Client: The target is a GIY-YIG domain-containing protein from Desulfovibrionaceae: MFKQKNWPFTGKSGTEYTLGIFAKTRPIPEYGGVYILAYTHPRGHRAGFKVNVLYIGKTRNFRKELENPPQADRLWEGNWNCIYLLRIDEPERRKEVLADLVAGNEISCQ

My starting antibody Fv is: VH: QVQLVQSGAEVKKPGASVKVSCKAFGYTLTDNLLHWVRQAPGQGLEWVGWIDPIFNETNYAQKFQGRVTMTRDTSISTAYMELSRLRSDDTAVYYCARDTDLGLGFDIWGQGTMVTVSS VL: DIQMTQSPSSVSASVGDRVTIACRASESINIFLNWYQQRPGKAPQLLIYAAEFLESGVPSRFSGSGSGTDFTLTINSLQPEDFATYYCQQLARRPATFGGGTKLEIK

Modelled complex:
């Protein structure tokens, strides 16, 4: 079973961001920042896990945002099970980090 | 190593309350959702609710709304389920169960606590 | 709430047999279906999560399949320790719900 509390994501700039892991069924914090929605699963009989990025977004309130996530039907079709959160209180910083992560990652629902 | 240890069996009269404890060993209680599931004698599994111990946030099955309270004391790594206004059909084994980090299943279960409600 | 229906409710089989247990959801749960084994007098144990992935320490004779509403658990070459009750569970939507169970008995 997946046992990690955090997961690294790399932006186009090469900056590594460490995001906290939340199952989609878990209560979501009410603070804001950048979020990644994904399908995270084992790599079959191989070691490690695969994170299939479905959507990357920003919000001032994760709980409010993720009660009705963007692209809900496409997330369902993509087996969405996992939420990755990075707390960022400043709106301009959210924009910068979002742009970097979107540019640096393959995103199947965006 | 990782385990959940529950309090002992209880015998209660109708109308009473019961409080079952669940102590975590080998992991930090606040890392994961904790579920409560019950099983009446000879019957299947029935979900009661969960607590997120980090925020002390709860969610209860509608059937138990107003009768169940889930709490925790993080200083002793222990979660609790209290069920009030007991009736005979509350007789069951009550389990606590840890949800995984990805929310994909209940990977660690307590040994169960038998609660018997009889006059 | 999503209702989970298991079939059969019981099955008799011999050591070495192959057994298939079905689970049906009242609406699509995508892949978010788990299987648990419960031996008499014991707590349930997670066998399979997300329809097809084996929990650590589970023998490879167990396998799961399905998506949407129809799921199966297959046990190849039954062993004496496999005689137990099996439950499916959905975790796609709150509240979590379980199937009614399938009791696997020795013939």
């Amino acid at each position: 079973m997946f046992k990690q509390k955090n997961w690294p994501f790399t932006g186009k700039s090469g900056t590594e961001y460490t995001l906290g892991i939340f199952a989609k069924t878990r209560p979501i914090p009410e603070y804001g920042g950048v979020y990644i929605l994904a399908y995270t699963h084992p790599r079959g009989h191989r070691a490690g896990f695969k994170v299939n990025v479905l959507y990357i977004g920003k919000t001032r309130n994760f709980r409010k945002e993720l009660e009705n996530p963007p692209q809900a039907d496409r997330l369902w079709e993509g087996n969405w099970n996992c939420i990755y959160l990075l707390r960022i209180d400043e709106p301009e910083r959210r924009k910068e980090v979002l742009a970097d992560l979107v540019a640096g990652n393959e995103i199947s629902c965006q | 190593q990782v385990q959940l240890v529950q309090s002992g069996a209880e015998v209660k009269k109708p109308g009473a309350s019961v409080k079952v404890s669940c102590k975590a060993f080998g992991y930090t209680l606040t890392d994961n959702l904790l579920h409560w599931v019950r099983q009446a004698p000879g019957q299947g599994l029935e979900w009661v609710g969960w607590i997120d111990p980090i925020f002390n946030e709860t969610n209860y099955a509608q059937k138990f709304q107003g009768r169940v309270t889930m709490t925790r004391d993080t200083s002793i790594s222990t979660a609790y389920m209290e069920l009030s206004r007991l009736r005979s059909d509350d007789t069951a084994v009550y389990y606590c169960a840890r949800d995984t980090d990805l929310g994909l299943g209940f990977d660690i279960w307590g040994q169960g606590t038998m609660v018997t409600v009889s006059s | 709430d999503i209702q989970m229906t298991q079939s059969p409710s019981s099955v008799s089989a011999s050591v070495g047999d192959r057994v298939t247990i079905a689970c049906r959801a009242s609406e699509s749960i995508n892949i978010f279906l788990n299987w648990y084994q419960q031996r008499p007098g014991k707590a349930p144990q997670l066998l399979i999560y997300a329809a097809e992935f084996l929990e650590s320490g589970v023998p490879s004779r167990f396998s799961g399949s399905g998506s949407g509403t129809d799921f199966t658990l297959t046990i190849n070459s039954l062993q004496p320790e496999d005689f137990a009750t099996y439950y499916c569970q959905q975790l796609a939507r709150r509240p979590a719900t379980f199937g009614g169970g399938t009791k696997l008995e020795i013939k």

How does it sit?

Consultant: The structures are modeled, so every effect on binding is a prediction too. Antibody residues carry HC or LC, for heavy or light chain, and unlabelled residues are the target's. Numbering is sequential along each chain.

HC Asp31 and HC Asp52 engage loop residue Arg26, while HC Trp50 and HC Phe55 cover Pro27 and Pro29. HC Leu102 nestles among Phe2, Thr40 and Phe49, and CDR-L1 lies against Trp76 and Asn79.

Client: LC Ile31 rests against Tyr39 and Asn79. What does LC I31L do?

Consultant: Predicted affinity is about the same, so the parent sequence, our best so far, stays. Leucine touches both residues too, suggesting that either isomer fits.

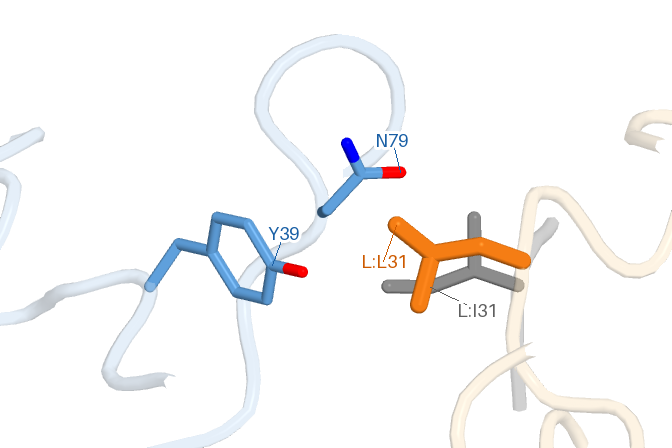
LC I31L beside Tyr39 and Asn79, with the old side chain gray, the new one orange and target residues blue. Dashes in these pictures mark polar contacts in a single prediction; some don't hold up in repeat predictions, and the text doesn't count them.

Client: HC Glu57 touches Pro27 and salt-bridges Arg63, while LC Arg94 hydrogen-bonds to the Thr25 backbone. What about HC E57F with LC R94L?

Consultant: Computed binding goes down sharply, and no reliable pose emerges. Losing the salt bridge is a plausible cause, but the swaps cannot be judged separately.

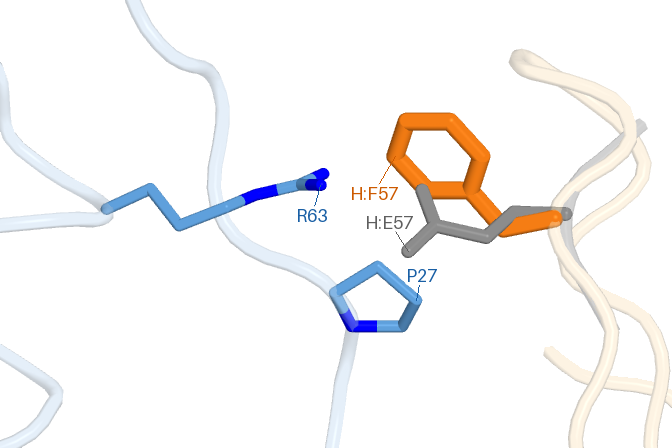
HC E57F laid onto the parent's pose, near Pro27 and Arg63.

Client: In CDR-H3, HC Asp99 only grazes Thr25. How does HC D99E fare?

Consultant: Predicted affinity increases, and this candidate becomes the parent sequence. Glutamate hydrogen-bonds to Thr25, probably because its extra methylene supplies the reach. HC Leu102 also gains a backbone hydrogen bond to Asn81, although HC Leu104 loses contact there.

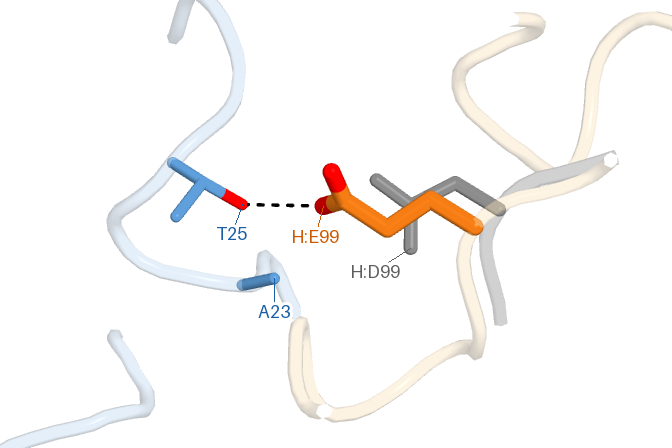
HC D99E with Ala23 and Thr25.

Client: And LC R94W, replacing the arginine bonded to the Thr25 backbone?

Consultant: It outperforms the parent sequence in silico and is carried forward. Tryptophan lies against Thr25, and HC Leu104 returns to Asn81. The broad ring's packing seems worth more than the lost hydrogen bond.

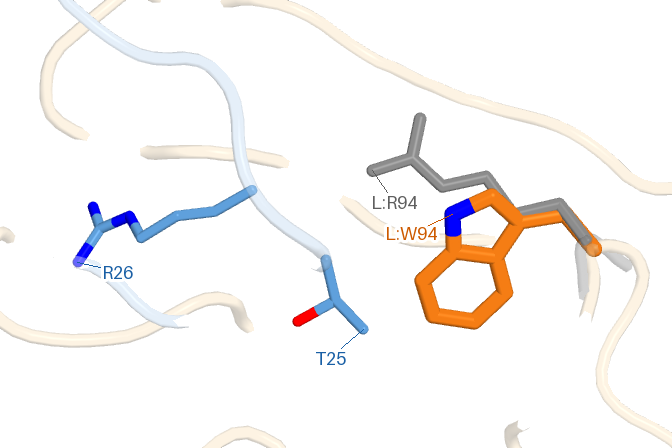
LC R94W with Thr25 and Arg26.

Client: HC Phe55 now covers Pro27, Ile28 and Pro29, and HC Asp107 brushes Met1. Suppose we combine HC F55M and HC D107Y.

Consultant: Predicted affinity is lower. The tyrosine settles against Met1, but the new methionine keeps only Pro27. HC Thr30 loses its backbone hydrogen bond to Arg26, and HC Leu104 leaves Asn81. Reduced loop coverage may be responsible, though neither swap is isolated.

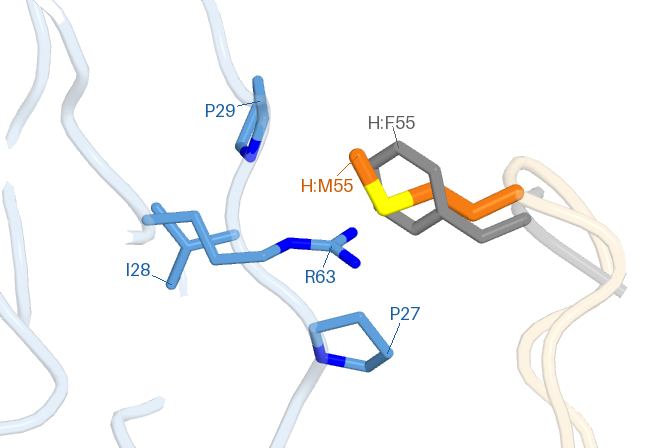
HC F55M with Pro27, Ile28, Pro29 and Arg63.

Client: LC Phe32 leans on Trp76 and Asn79. What happens with LC F32N?

Consultant: There is a large decrease in predicted affinity. Asparagine scarcely reaches Trp76, so a small polar amide apparently cannot replace the ring's packing surface.

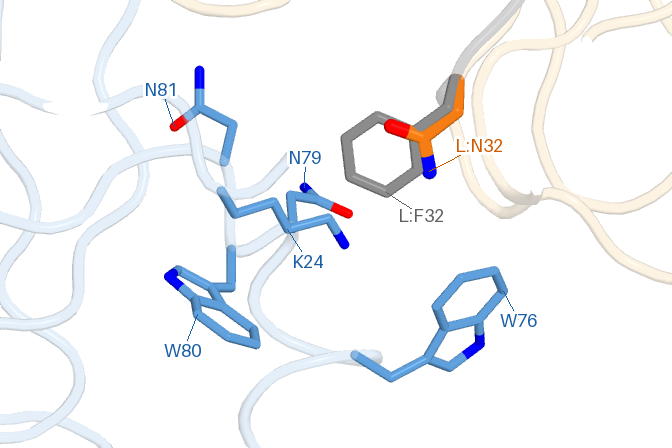
LC F32N with Lys24, Trp76, Asn79, Trp80 and Asn81.

Client: What about LC R93K in CDR-L3, where arginine just skims Trp76?

Consultant: Computed binding is essentially unchanged, and the parent sequence stays. Lysine makes no lasting contact, consistent with a peripheral position. The HC Thr30 bond and HC Leu104 contact drop out without evident cost.

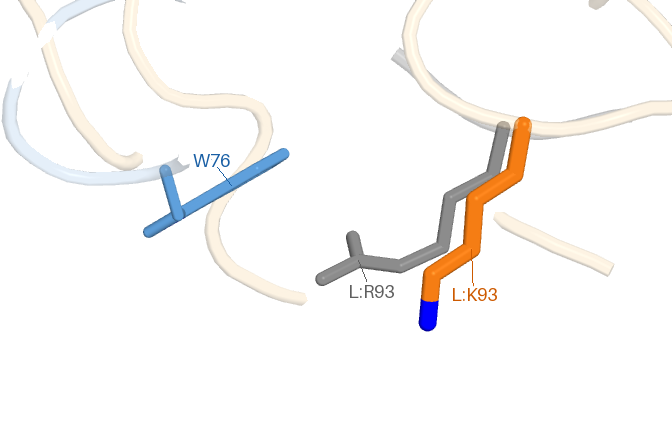
LC R93K near Trp76.

Client: Together, LC Ile31 and LC Phe32 touch Tyr39, Trp76 and Asn79. How does LC I31T plus LC F32M do?

Consultant: That candidate underperforms badly in silico, with no dependable pose to inspect. Removing the ring may hurt, as with LC F32N, but threonine could contribute too.

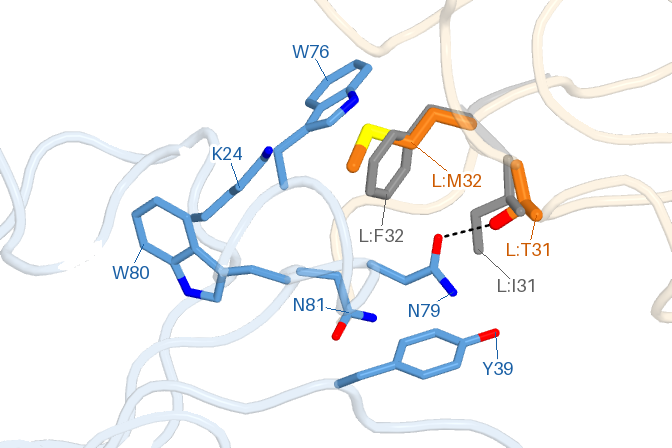
LC I31T and LC F32M amid target residues including Tyr39, Trp76 and Asn79.

Client: HC Trp50 sits on Pro27, and framework residue LC Tyr49 on Pro42. What of HC W50Y with LC Y49F?

Consultant: Predicted affinity decreases. LC Phe49 keeps Pro42, whereas HC Tyr50 loses Pro27 and merely grazes Thr25. That points toward the smaller HC ring, without excluding a cost from the missing LC hydroxyl.

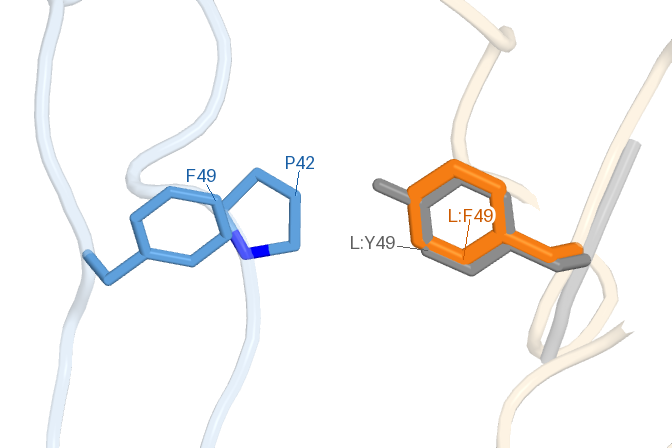
LC Y49F with the target's Pro42 and Phe49.

Client: HC Glu99 hydrogen-bonds to Thr25. What does HC E99Q change?

Consultant: Predicted affinity holds about level, and glutamate stays. Glutamine preserves that bond, though HC Thr30 loses its own to Arg26. Reach and hydrogen bonding seem to matter more here than charge.

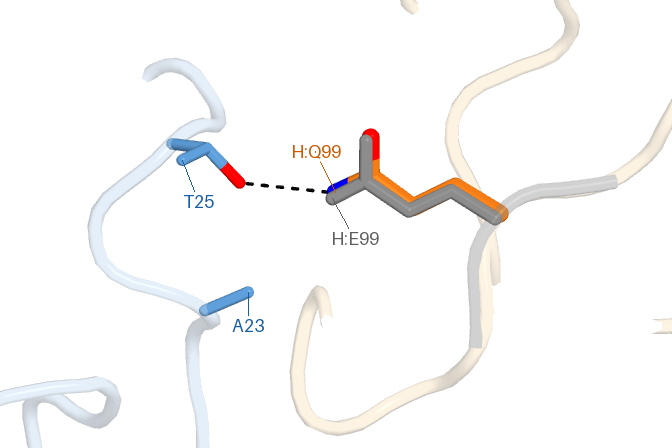
HC E99Q with Ala23 and Thr25.

Client: In CDR-H1, HC Leu33 lies against Arg26. And HC L33P?

Consultant: Computed binding goes down. Proline still touches Arg26, now joined by HC Trp50, but HC Thr30, HC Leu104 and LC Ala92 lose contacts. Proline's constrained backbone may shift how the antibody sits.

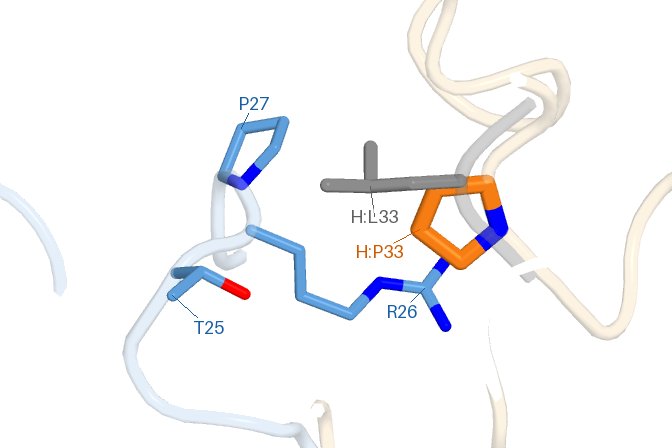
HC L33P with Thr25, Arg26 and Pro27.

Client: HC Ile54 hardly touches Arg26. LC Asn30 rests on Trp76 and hydrogen-bonds to its backbone and to Asn79. What about HC I54L with LC N30R?

Consultant: Predicted affinity is higher, and both swaps enter the parent sequence. Arginine keeps those contacts and adds packing, a backbone hydrogen bond and a salt bridge with helix residue Glu77. HC Leu54 remains marginal, while HC Phe55 gains Phe22. The long, positive arginine is the likelier contributor, although the pair leaves that unproven.

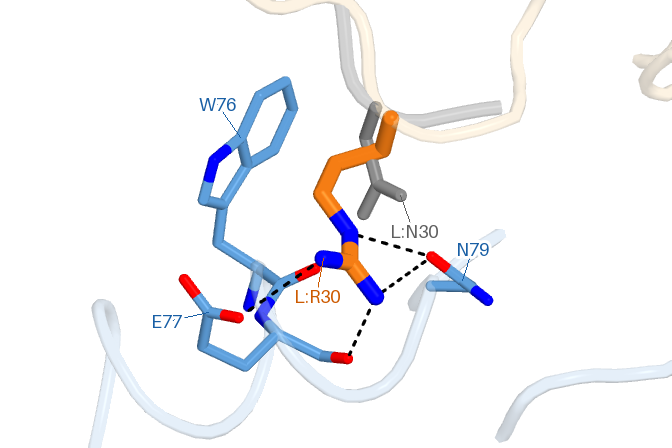
LC N30R with Trp76, Glu77 and Asn79.

Client: HC Arg98 starts out near the like-charged Lys3 but now has no stable target contact. How does HC R98D fare?

Consultant: It underperforms in silico. Aspartate only brushes Lys3, HC Asp107 gains a salt bridge to that lysine, and the HC Thr30 bond disappears. These contacts don't clearly explain the result; perhaps arginine supports the shape of CDR-H3.

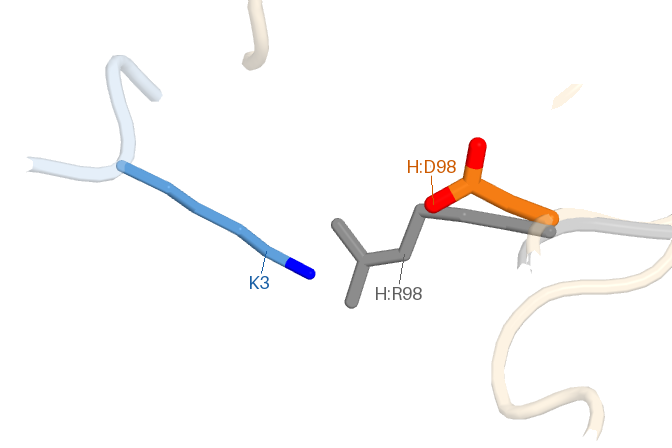
HC R98D near Lys3.

Client: HC Phe55 spans Phe22, Pro27, Ile28 and Pro29. What does HC F55Y do?

Consultant: Here predicted affinity is lower. Tyrosine retains the three loop residues but loses Phe22, suggesting that its hydroxyl suits this nonpolar patch poorly.

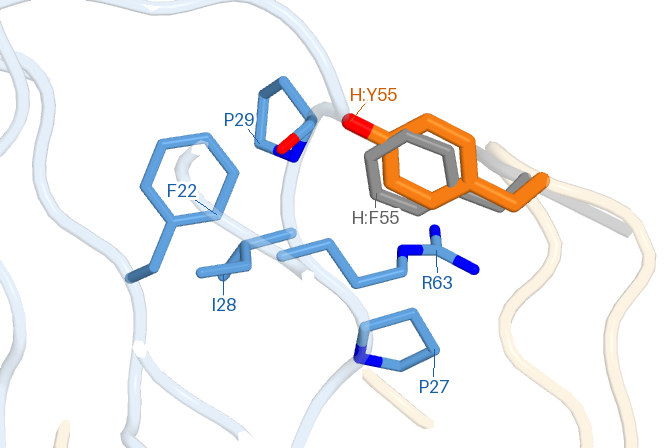
HC F55Y with Phe22, Pro27, Ile28, Pro29 and Arg63.

Client: LC Arg30 engages Trp76, Glu77 and Asn79. And LC R30Q?

Consultant: Computed binding goes down. Glutamine holds Trp76 but gives up Glu77 and Asn79. Elsewhere, LC Phe32 gains Asn81 as HC Leu104 loses it, and HC Leu33 leaves Thr25. This supports the inference that arginine's length and charge are useful.

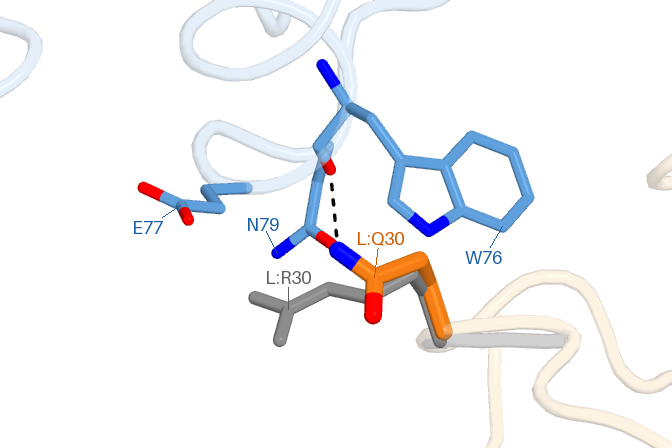
LC R30Q with Trp76, Glu77 and Asn79.

Client: LC Ile29 makes glancing contact with Trp76. What about LC I29L?

Consultant: Predicted affinity hardly moves, so the parent sequence stays. Leucine is equally peripheral, which may explain the tolerance. HC Asp31 gains a salt bridge to Lys3, while LC Ala92 loses Trp76.

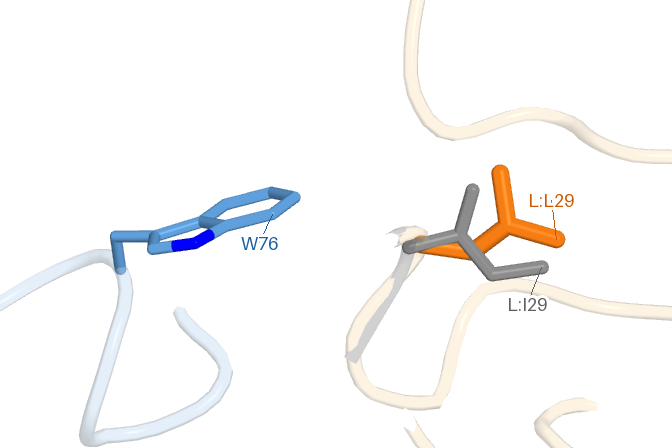
LC I29L near Trp76.

Client: Which candidate ranks highest overall?

Consultant: The one carrying HC I54L, HC D99E, LC N30R and LC R94W. Its predicted affinity is far higher than the starting design's, and its interface is modeled with confidence: VH: QVQLVQSGAEVKKPGASVKVSCKAFGYTLTDNLLHWVRQAPGQGLEWVGWIDPLFNETNYAQKFQGRVTMTRDTSISTAYMELSRLRSDDTAVYYCARETDLGLGFDIWGQGTMVTVSS VL: DIQMTQSPSSVSASVGDRVTIACRASESIRIFLNWYQQRPGKAPQLLIYAAEFLESGVPSRFSGSGSGTDFTLTINSLQPEDFATYYCQQLARWPATFGGGTKLEIK

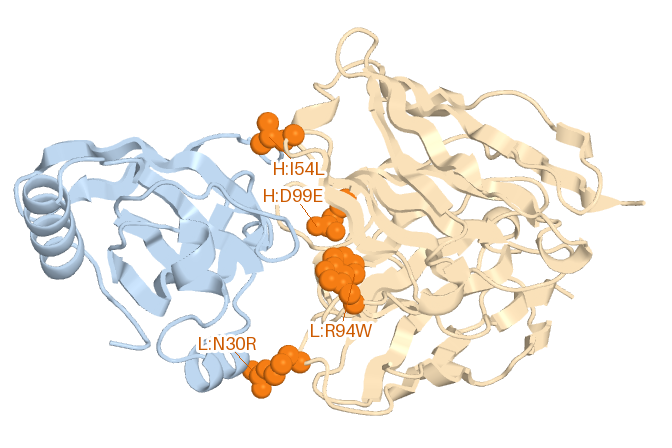
The whole final complex, with the target pale blue, the antibody pale orange and side chains differing from the start as orange spheres.

Client: So what does this target want from a binder?

Consultant: Along the loop from Thr25 to Pro29, the predictions favor aromatic packing from LC Trp94, HC Trp50 and HC Phe55. The acidic HC Asp31, HC Asp52 and HC Glu57 pair with Lys5, Arg26 and Arg63 respectively, though their individual worth is untested. At HC position 99, either glutamate or glutamine is long enough to hydrogen-bond to Thr25.

Around Trp76, Glu77 and Asn79, the predictions favor a long cation at LC position 30, an aliphatic side chain at 31 and phenylalanine at 32. HC Leu102 supplies further nonpolar packing against Phe2 and Phe49.

They argue against a small polar residue at LC position 32, tyrosine at HC position 55, proline at HC position 33 and charge reversal at HC position 98. Paired swaps also suggest caution about shrinking HC Trp50 or removing the charge of HC Glu57.